The target was a glyoxalase/bleomycin resistance/dioxygenase superfamily protein from the Brucella/Ochrobactrum group.

Target sequence: MNIIAHVEIPVTDIDRAIAFYSDVFRVGFGKIAEIHGNRMAYFPFEEGKEGASCALAEGEVYVPTVNGAIIYFSVTDIDAVIARATAIGSDLLFPKTALPDGGFVAEILDSEGNRIAIQQL

Starting antibody Fv, numbered sequentially along each chain: VH: QVQLQESGPGLVKPSETLSLTCTVSGFSKYLNAVHWVRQAPGKGLEWLGVISGEGNSDYNTPFTSRLTISVDTSKNQFSLKLSSVTAADTAVYYCARFGPTNEHHWGQGTLVTVSS VL: EIVLTQSPDFQSVTPKEKVTITCRASQSVDNYLHWYQQKPDQSPKLLIKHADELVSGIPSRFSGSGSGTDFTLTINSLEAEDAATYYCQQTDEPPWTFGQGTKLEIK

Predicted structure:
């Protein structure tokens, strides 16, 4: 059993974050849910597929940081993701680097100031 | 509100370097990129390239050998240099911001004429 | 490189009539297709973003539709001030490209 069940990415402006992740990763978000004074936008999630559920989370306790846990996003075309991120001003914090097992990794800054990772296996 | 303004010489001699500056106000903390687009007289729009506020850039393929886009973050100024110009480089040059959350913002444009 | 082909190149139109301009992409751009209006000696002005989203402050007579490769800008009751050149732009993948333009004139 993979023990990471859910991830929440802290955001200061959830509408800005939705636009960033939609444009860069080409994913859609459902309606923003309001849960105990916090606002949540969920990434697409399919039961039976690999990975944990994930949400963008806006609220008092959700403070973006470049020094937190690094979330790895699986992508099919890392060069396209980096190009789209550059076009909207995202910083490339760790350049595209080949992995020993034949994939690639990079790290970028999201719209909120979080360091996030991109991997192509 | 984002505002962009281009500046630079309006006349450049063939074989010399065209040099322009885009001054930007109203940038956000994290998503600051400036695009350069040009339009030859009577012609359509041509994307030249982009640079982020931290200096990551991407150039349109025909321009990779002649074009340099740079940024001075302390002055919120973005620069374009196009070397070895010919009459074909005569155009109105725009700087612009195309953000995911914002309306697209364009400078007013500046005409550069390449002539002997 | 994604090529955008607009049709028609030029159209002379009567006020209050409906105008349709098309843009065809050489490969899918999903909904990352935008429409601009440009008047002489002015910078381009964004009308429609993401294929069908009307920009704040743009009159409701403008609308956009389509996805993938085929897109349409519609002006549902042309006014004299709409005489301009119209461009589509894709931002799906670099290099970002524009259509060749459609010039509208009033009869």
């Amino acid at each position: 059993m993979n023990i990471i069940a859910h991830v929440e990415i802290p955001v200061t402006d959830i509408d800005r974050a939705i636009a960033f992740y939609s444009d860069v990763f080409r994913v859609g978000f459902g309606k923003i849910a309001e849960i105990h004074g916090n606002r949540m936008a969920y990434f697409p999630f399919e039961e039976g597929k690999e990975g944990a559920s994930c949400a963008l989370a806006e609220g008092e306790v959700y403070v973006p940081t470049v020094n937190g846990a690094i979330i790895y996003f699986s992508v099919t075309d890392i060069d396209a993701v980096i190009a789209r991120a550059t076009a909207i001003g995202s910083d490339l914090l760790f350049p595209k680097t080949a992995l020993p097992d034949g994939g690639f990794v990079a790290e970028i800054l999201d719209s909120e100031g979080n360091r996030i990772a991109i991997q192509q296996l | 509100q984002v505002q962009l303004q281009e500046s630079g010489p309006g006349l450049v001699k063939p074989s010399e370097t065209l040099s322009l500056t885009c001054t930007v106000s109203g940038f956000s903390k994290y998503l600051n990129a400036v695009h350069w687009v040009r339009q030859a007289p009577g012609k359509g729009l041509e994307w030249l390239g982009v640079i982020s506020g931290e200096g990551n850039s991407d150039y349109n393929t025909p321009f990779t050998s002649r074009l340099t886009i740079s940024v001075d973050t302390s002055k919120n100024q973005f620069s374009l240099k196009l070397s070895s110009v010919t009459a074909a480089d005569t155009a109105v040059y725009y700087c612009a911001r195309f953000g995911p959350t914002n309306e697209h913002h364009w400078g007013q444009g500046t005409l550069v004429t390449v002539s002997s | 490189e994604i090529v955008l082909t607009q049709s028609p190149d030029f159209q002379s139109v009567t006020p209050k009539e409906k105008v349709t301009i098309t843009c065809r992409a050489s490969q899918s751009v999903d909904n990352y297709l935008h429409w601009y209006q440009q008047k002489p000696d002015q910078s381009p002005k964004l009308l429609i973003k993401h294929a069908d989203e009307l920009v704040s402050g743009i009159p409701s007579r403008f609308s956009g539709s389509g996805s993938g490769t085929d897109f349409t800008l519609t002006i549902n009751s042309l006014e004299a001030e709409d005489a301009a050149t119209y461009y589509c732009q894709q931002t799906d993948e670099p290099p970002w490209t524009f259509g060749q333009g459609t010039k509208l004139e009033i009869k």

All structures and binding outcomes here were computed predictions, with no experimental measurements behind them.

## Design 1: heavy-chain Asn32Asp + Ser57Asp

Predicted binding placed heavy-chain Asn32Asp + Ser57Asp below the starting antibody, which remained the template, the best design so far. Asn32 in CDR-H1 had only grazed target Gly89, and Ser57 in CDR-H2 had only grazed target Thr86. The variant could not be placed reliably on the target. The added negative charges may have been unfavorable, but such faint contacts did not explain the loss.

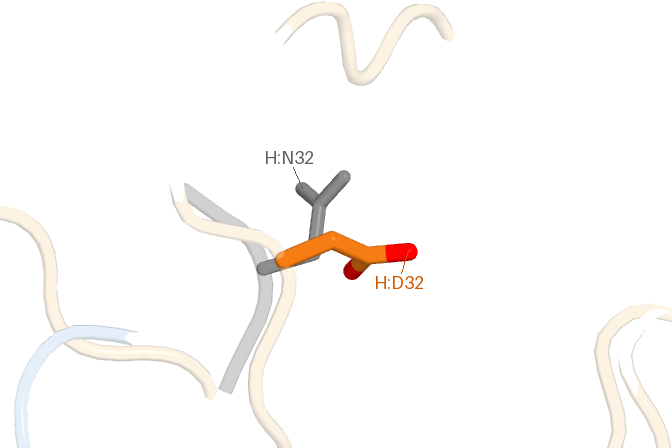
Heavy-chain Asn32Asp, with the old side chain gray and the new one orange; target residues, blue in close-ups, were too distant to be drawn here. Dashes in these pictures mark polar contacts in a single prediction; the description keeps to bonds found in a majority of the models.

## Design 2: light-chain Trp96Phe

Introducing light-chain Trp96Phe was predicted to lower binding sharply. Trp96 in CDR-L3 had rested against Ala87 on a target helix, whereas the phenylalanine variant gave no dependable complex. In this template, the smaller ring may have covered the alanine too poorly. Tryptophan was retained.

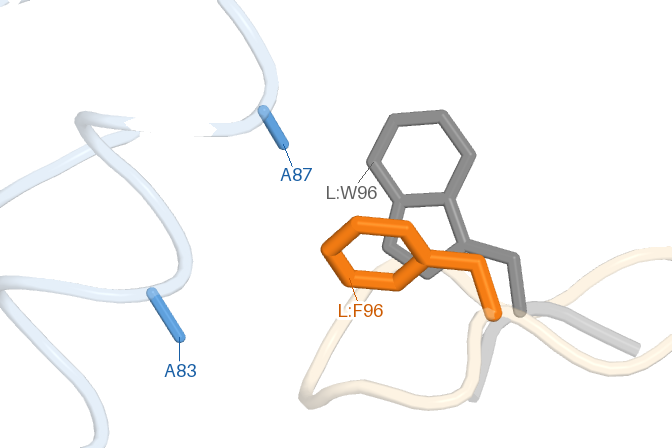
Light-chain Trp96Phe beside target Ala83 and Ala87.

## Design 3: heavy-chain Asn32Asp + Asn56Ile

The heavy-chain Asn32Asp + Asn56Ile variant fell far short of the template in modelled binding and was set aside. Asn32 had brushed target Gly89, and Asn56 in CDR-H2 had lain against target Leu92. With the variant's binding geometry uncertain, no new contacts could be assigned. Asn32Asp had now appeared in two losses, but never alone, so its share was unknown.

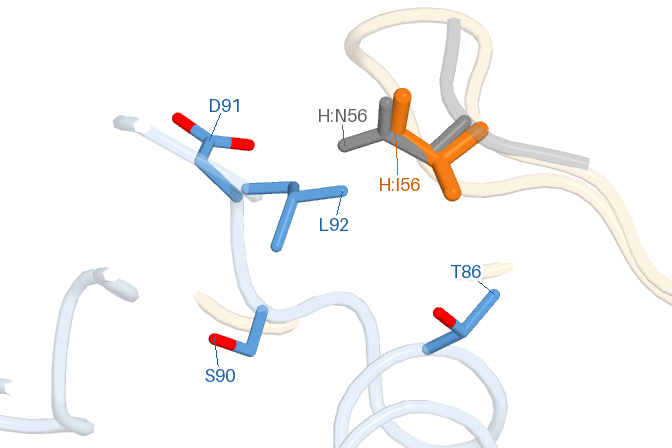
Heavy-chain Asn56Ile with target Thr86, Ser90, Asp91 and Leu92.

## Design 4: heavy-chain Asp58Tyr + Asn102Ala

For heavy-chain Asp58Tyr + Asn102Ala, the predicted outcome was a gain of affinity. Asp58 in CDR-H2 had scarcely reached target Ala83, while tyrosine packed against it. An aromatic ring plausibly suited this helical methyl group better than a carboxylate did. Position 102 in CDR-H3 made no lasting target contact before or after, though an indirect contribution could not be excluded. Both substitutions entered the template.

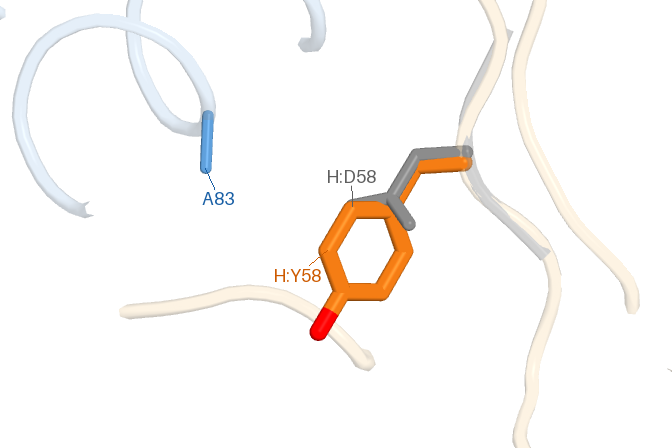
Heavy-chain Asp58Tyr beside target Ala83.

## Design 5: heavy-chain Val50Asn

The calculation put heavy-chain Val50Asn far below the template, which kept its valine. Val50 in CDR-H2 had packed against target Ala87, and with asparagine no convincing bound arrangement emerged. An amide needs hydrogen-bond partners to replace the water it loses on burial, and this nonpolar spot probably offered too few.

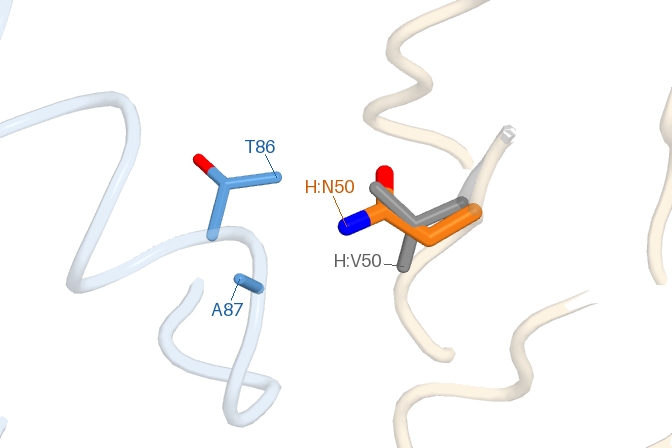
Heavy-chain Val50Asn with target Thr86 and Ala87.

## Design 6: heavy-chain Thr101Gly

Introducing heavy-chain Thr101Gly greatly raised predicted binding. Thr101 in CDR-H3 had only skimmed target Asp15, Arg16 and Ala19, whereas the glycine backbone formed a hydrogen bond to target Asp23. Light-chain Tyr32 also gained a hydrogen bond to that aspartate, and heavy-chain Pro100 met target Phe20, although heavy-chain Ser52 lost contact with target Gly89. Glycine permits backbone angles that threonine resists, which may have let the loop settle against the helix. This design became the template.

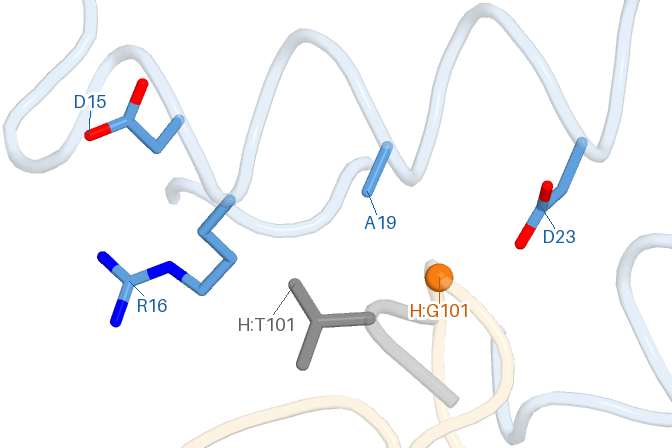
Heavy-chain Thr101Gly with target Asp15, Arg16, Ala19 and Asp23.

## Design 7: heavy-chain Leu31Ile

The heavy-chain Leu31Ile variant paralleled the template in computed binding. Either residue at this CDR-H1 position contacted target Phe20, Gly89, Ser90 and Ser111, and heavy-chain Ser52 regained its contact with target Gly89. The site apparently tolerated different branching when size and hydrophobicity were preserved. Leucine stayed.

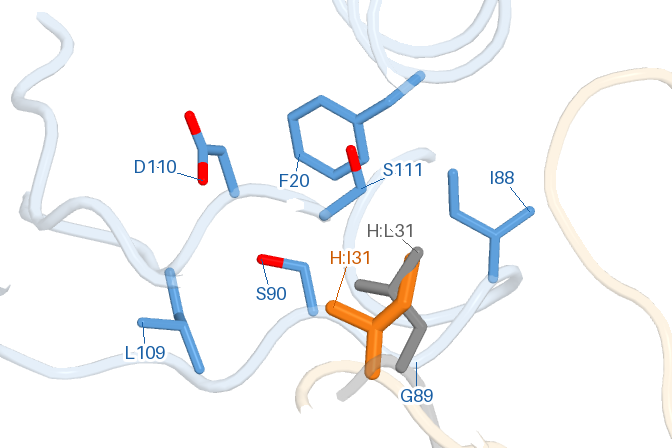
Heavy-chain Leu31Ile among target residues including Phe20, Gly89, Ser90 and Ser111.

## Design 8: heavy-chain Phe98Asn

For heavy-chain Phe98Asn, the prediction was a loss of affinity, and the template stood. Both side chains at this CDR-H3 position made only marginal contact with target Ala87 and Ile88, and heavy-chain Ser52 again picked up target Gly89. The contacts therefore did not explain the loss. The ring may have supported the antibody's own loop structure.

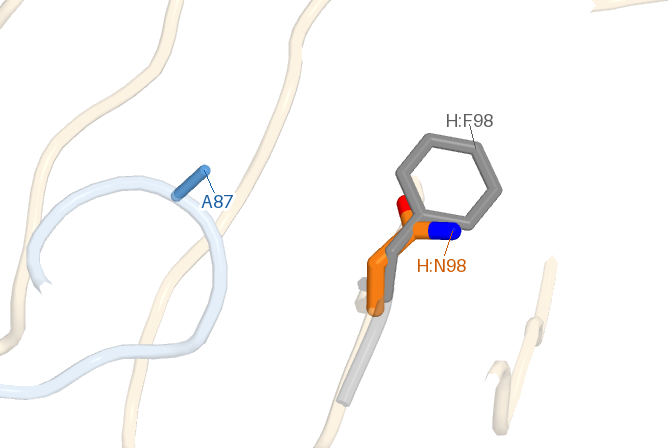
Heavy-chain Phe98Asn near target Ala87.

## Design 9: heavy-chain Glu54Asn

Predicted binding placed heavy-chain Glu54Asn far above the template. Glu54 in CDR-H2 had held its negative charge close to Asp91 in a target loop. Neutral asparagine kept the packing there, bonded to Asp91 through its own backbone, and added a hydrogen bond to the backbone of target Leu92. The backbone of heavy-chain Gly53 also gained a hydrogen bond to target Asp91. Relief of charge repulsion probably allowed the two loops to pair, and the substitution was carried forward.

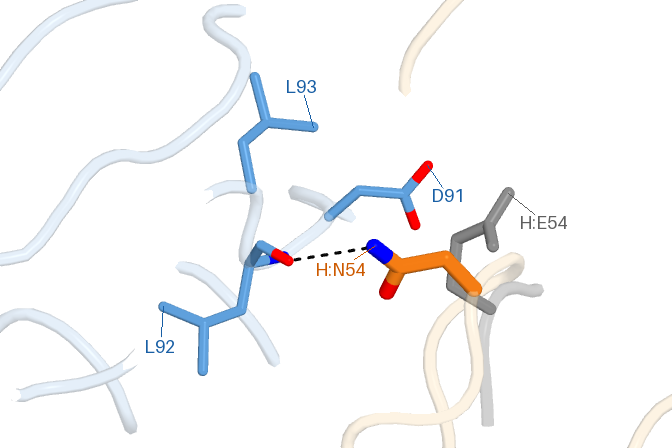
Heavy-chain Glu54Asn with target Asp91, Leu92 and Leu93.

## Design 10: light-chain Pro94Ile + Trp96Phe

Introducing light-chain Pro94Ile + Trp96Phe raised modelled binding, and both CDR-L3 substitutions joined the template. Pro94 had contacted target Ala83, while isoleucine spanned Ala83 and Ala87. Phe96 preserved the contact that tryptophan had made with target Ala87.

Trp96Phe alone had fared very poorly in design 2. Isoleucine may have supplied nonpolar surface that the smaller ring lacked, but the heavy chain had also changed since then. The comparison suggested dependence on context without isolating the source of the gain.

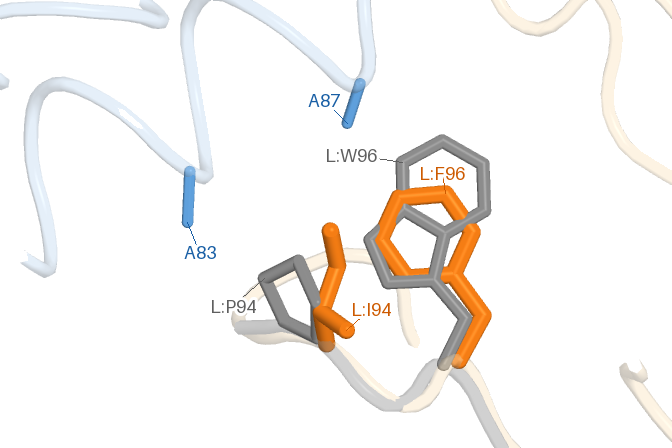
Light-chain Pro94Ile + Trp96Phe beside target Ala83 and Ala87.

## Design 11: heavy-chain Leu31Thr + Gly99Trp

The heavy-chain Leu31Thr + Gly99Trp variant underperformed the template in predicted binding and was dropped. Thr31 kept target Ser111 and gained Ile88, but gave up Phe20, Gly89 and Ser90. In CDR-H3, Gly99 had hardly reached target Asp23 and Ile88, whereas tryptophan hydrogen-bonded to Asp23 and packed against Arg16, Ala19, Phe20 and Ile88.

Nearby packing shifted, and heavy-chain Ser52 and Gly53 lost their hydrogen bonds to target Asp91. The new tryptophan contacts apparently did not offset these losses, which either substitution could have caused.

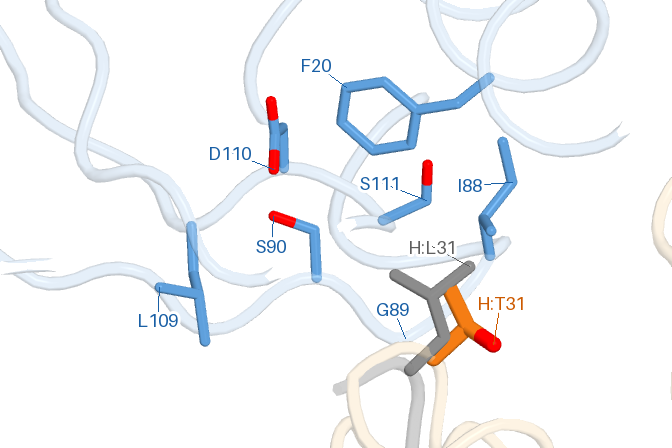
Heavy-chain Leu31Thr among target residues including Phe20, Ile88, Gly89, Ser90 and Ser111.

## Design 12: heavy-chain Val50Leu

For heavy-chain Val50Leu, the expected outcome was a loss of affinity. In this template Val50 lightly touched target Thr86 and Ala87, while leucine packed against Thr86. Heavy-chain Asn56 exchanged its hydrogen bond to target Thr86 and its packing against Leu92 for a bond to the Leu92 backbone. Heavy-chain Asn32 lost its backbone hydrogen bond with target Gly89. The longer side chain may have displaced the interface enough to outweigh a new salt bridge between light-chain Asp30 and target Arg26. Valine was kept.

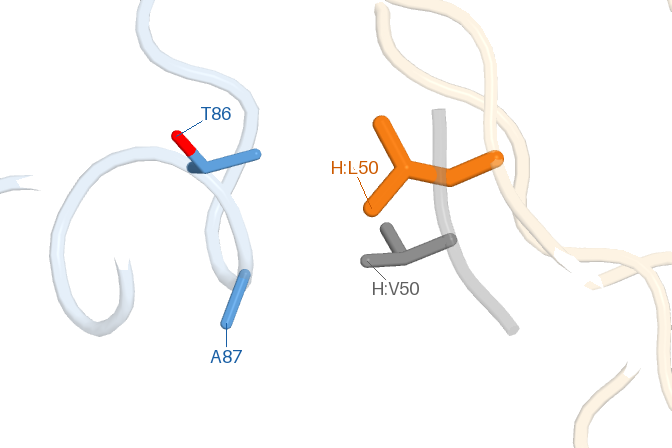
Heavy-chain Val50Leu with target Thr86 and Ala87.

## Design 13: heavy-chain Asn54Leu

The calculation put heavy-chain Asn54Leu level with the template, which retained asparagine. Leucine preserved the packing and backbone hydrogen bond to target Asp91 but lost the bond to target Leu92. That bond thus seemed dispensable, supporting the inference that design 9 had benefited mainly from removing a negative charge.

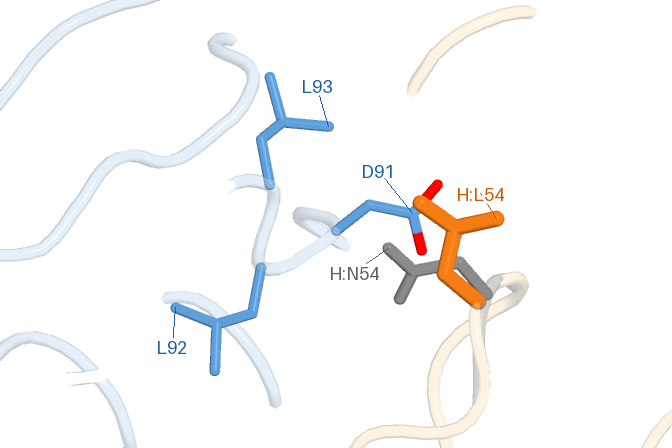
Heavy-chain Asn54Leu with target Asp91, Leu92 and Leu93.

## Design 14: heavy-chain Asn32Leu + light-chain Phe96Val

Introducing heavy-chain Asn32Leu + light-chain Phe96Val lowered predicted binding, and neither was adopted. Leu32 maintained the backbone-to-backbone hydrogen bond with target Gly89, but Val96 made no stable target contact where phenylalanine had reached Ala87. Heavy-chain Leu31 lost target Gly89 and Ser90, and heavy-chain Ala33 also lost Gly89, while heavy-chain Asn56 gained packing against target Thr86. Valine was plausibly too short, although the CDR-H1 substitution could also have contributed.

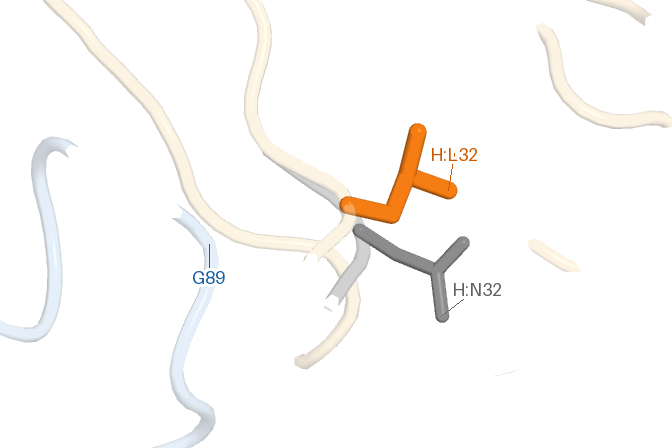
Heavy-chain Asn32Leu beside target Gly89.

## What the predictions favored

Design 10 was the best overall, with predicted binding far better than the start. It carried heavy-chain Glu54Asn + Asp58Tyr + Thr101Gly + Asn102Ala and light-chain Pro94Ile + Trp96Phe, and its interface was modelled with confidence.

Final sequence: VH: QVQLQESGPGLVKPSETLSLTCTVSGFSKYLNAVHWVRQAPGKGLEWLGVISGNGNSYYNTPFTSRLTISVDTSKNQFSLKLSSVTAADTAVYYCARFGPGAEHHWGQGTLVTVSS VL: EIVLTQSPDFQSVTPKEKVTITCRASQSVDNYLHWYQQKPDQSPKLLIKHADELVSGIPSRFSGSGSGTDFTLTINSLEAEDAATYYCQQTDEIPFTFGQGTKLEIK

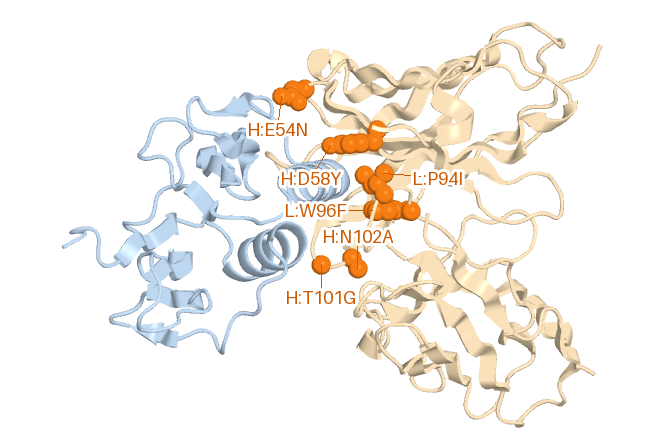
The whole final complex, with the target pale blue, the binder pale orange and side chains that differ from the start as orange spheres.

Around target Ala83 and Ala87, the predictions favored fitted nonpolar surfaces: a compact valine at heavy-chain 50, an aromatic ring at light-chain 96, and heavy-chain Tyr58 and light-chain Ile94, each of the last two introduced only in a pair. Near target Phe20 and Ser111, they favored leucine or isoleucine at heavy-chain 31. The target's acidic sites were best met by backbone hydrogen bonds, with glycine at heavy-chain 101 facing Asp23 and a neutral residue at heavy-chain 54 facing Asp91.

Other contacts appeared in both the starting and final complexes but were never varied. Heavy-chain Tyr30 lay against target Leu109 and Ser111 through Gly113, heavy-chain His35 bonded to the backbone of target Ala87, and light-chain Tyr32 and Asp92 engaged target Arg26, the aspartate through a salt bridge.

In the heavy chain, the predictions argued against negative charge at 54, a polar or longer residue at 50, and replacing Phe98 with a small polar residue. Paired substitutions gave less certain warnings against heavy-chain Asp32, Thr31 and Trp99, and against light-chain Val96. Added contacts were not favored when they came at the expense of hydrogen bonds to the target loop spanning Gly89 to Asp91.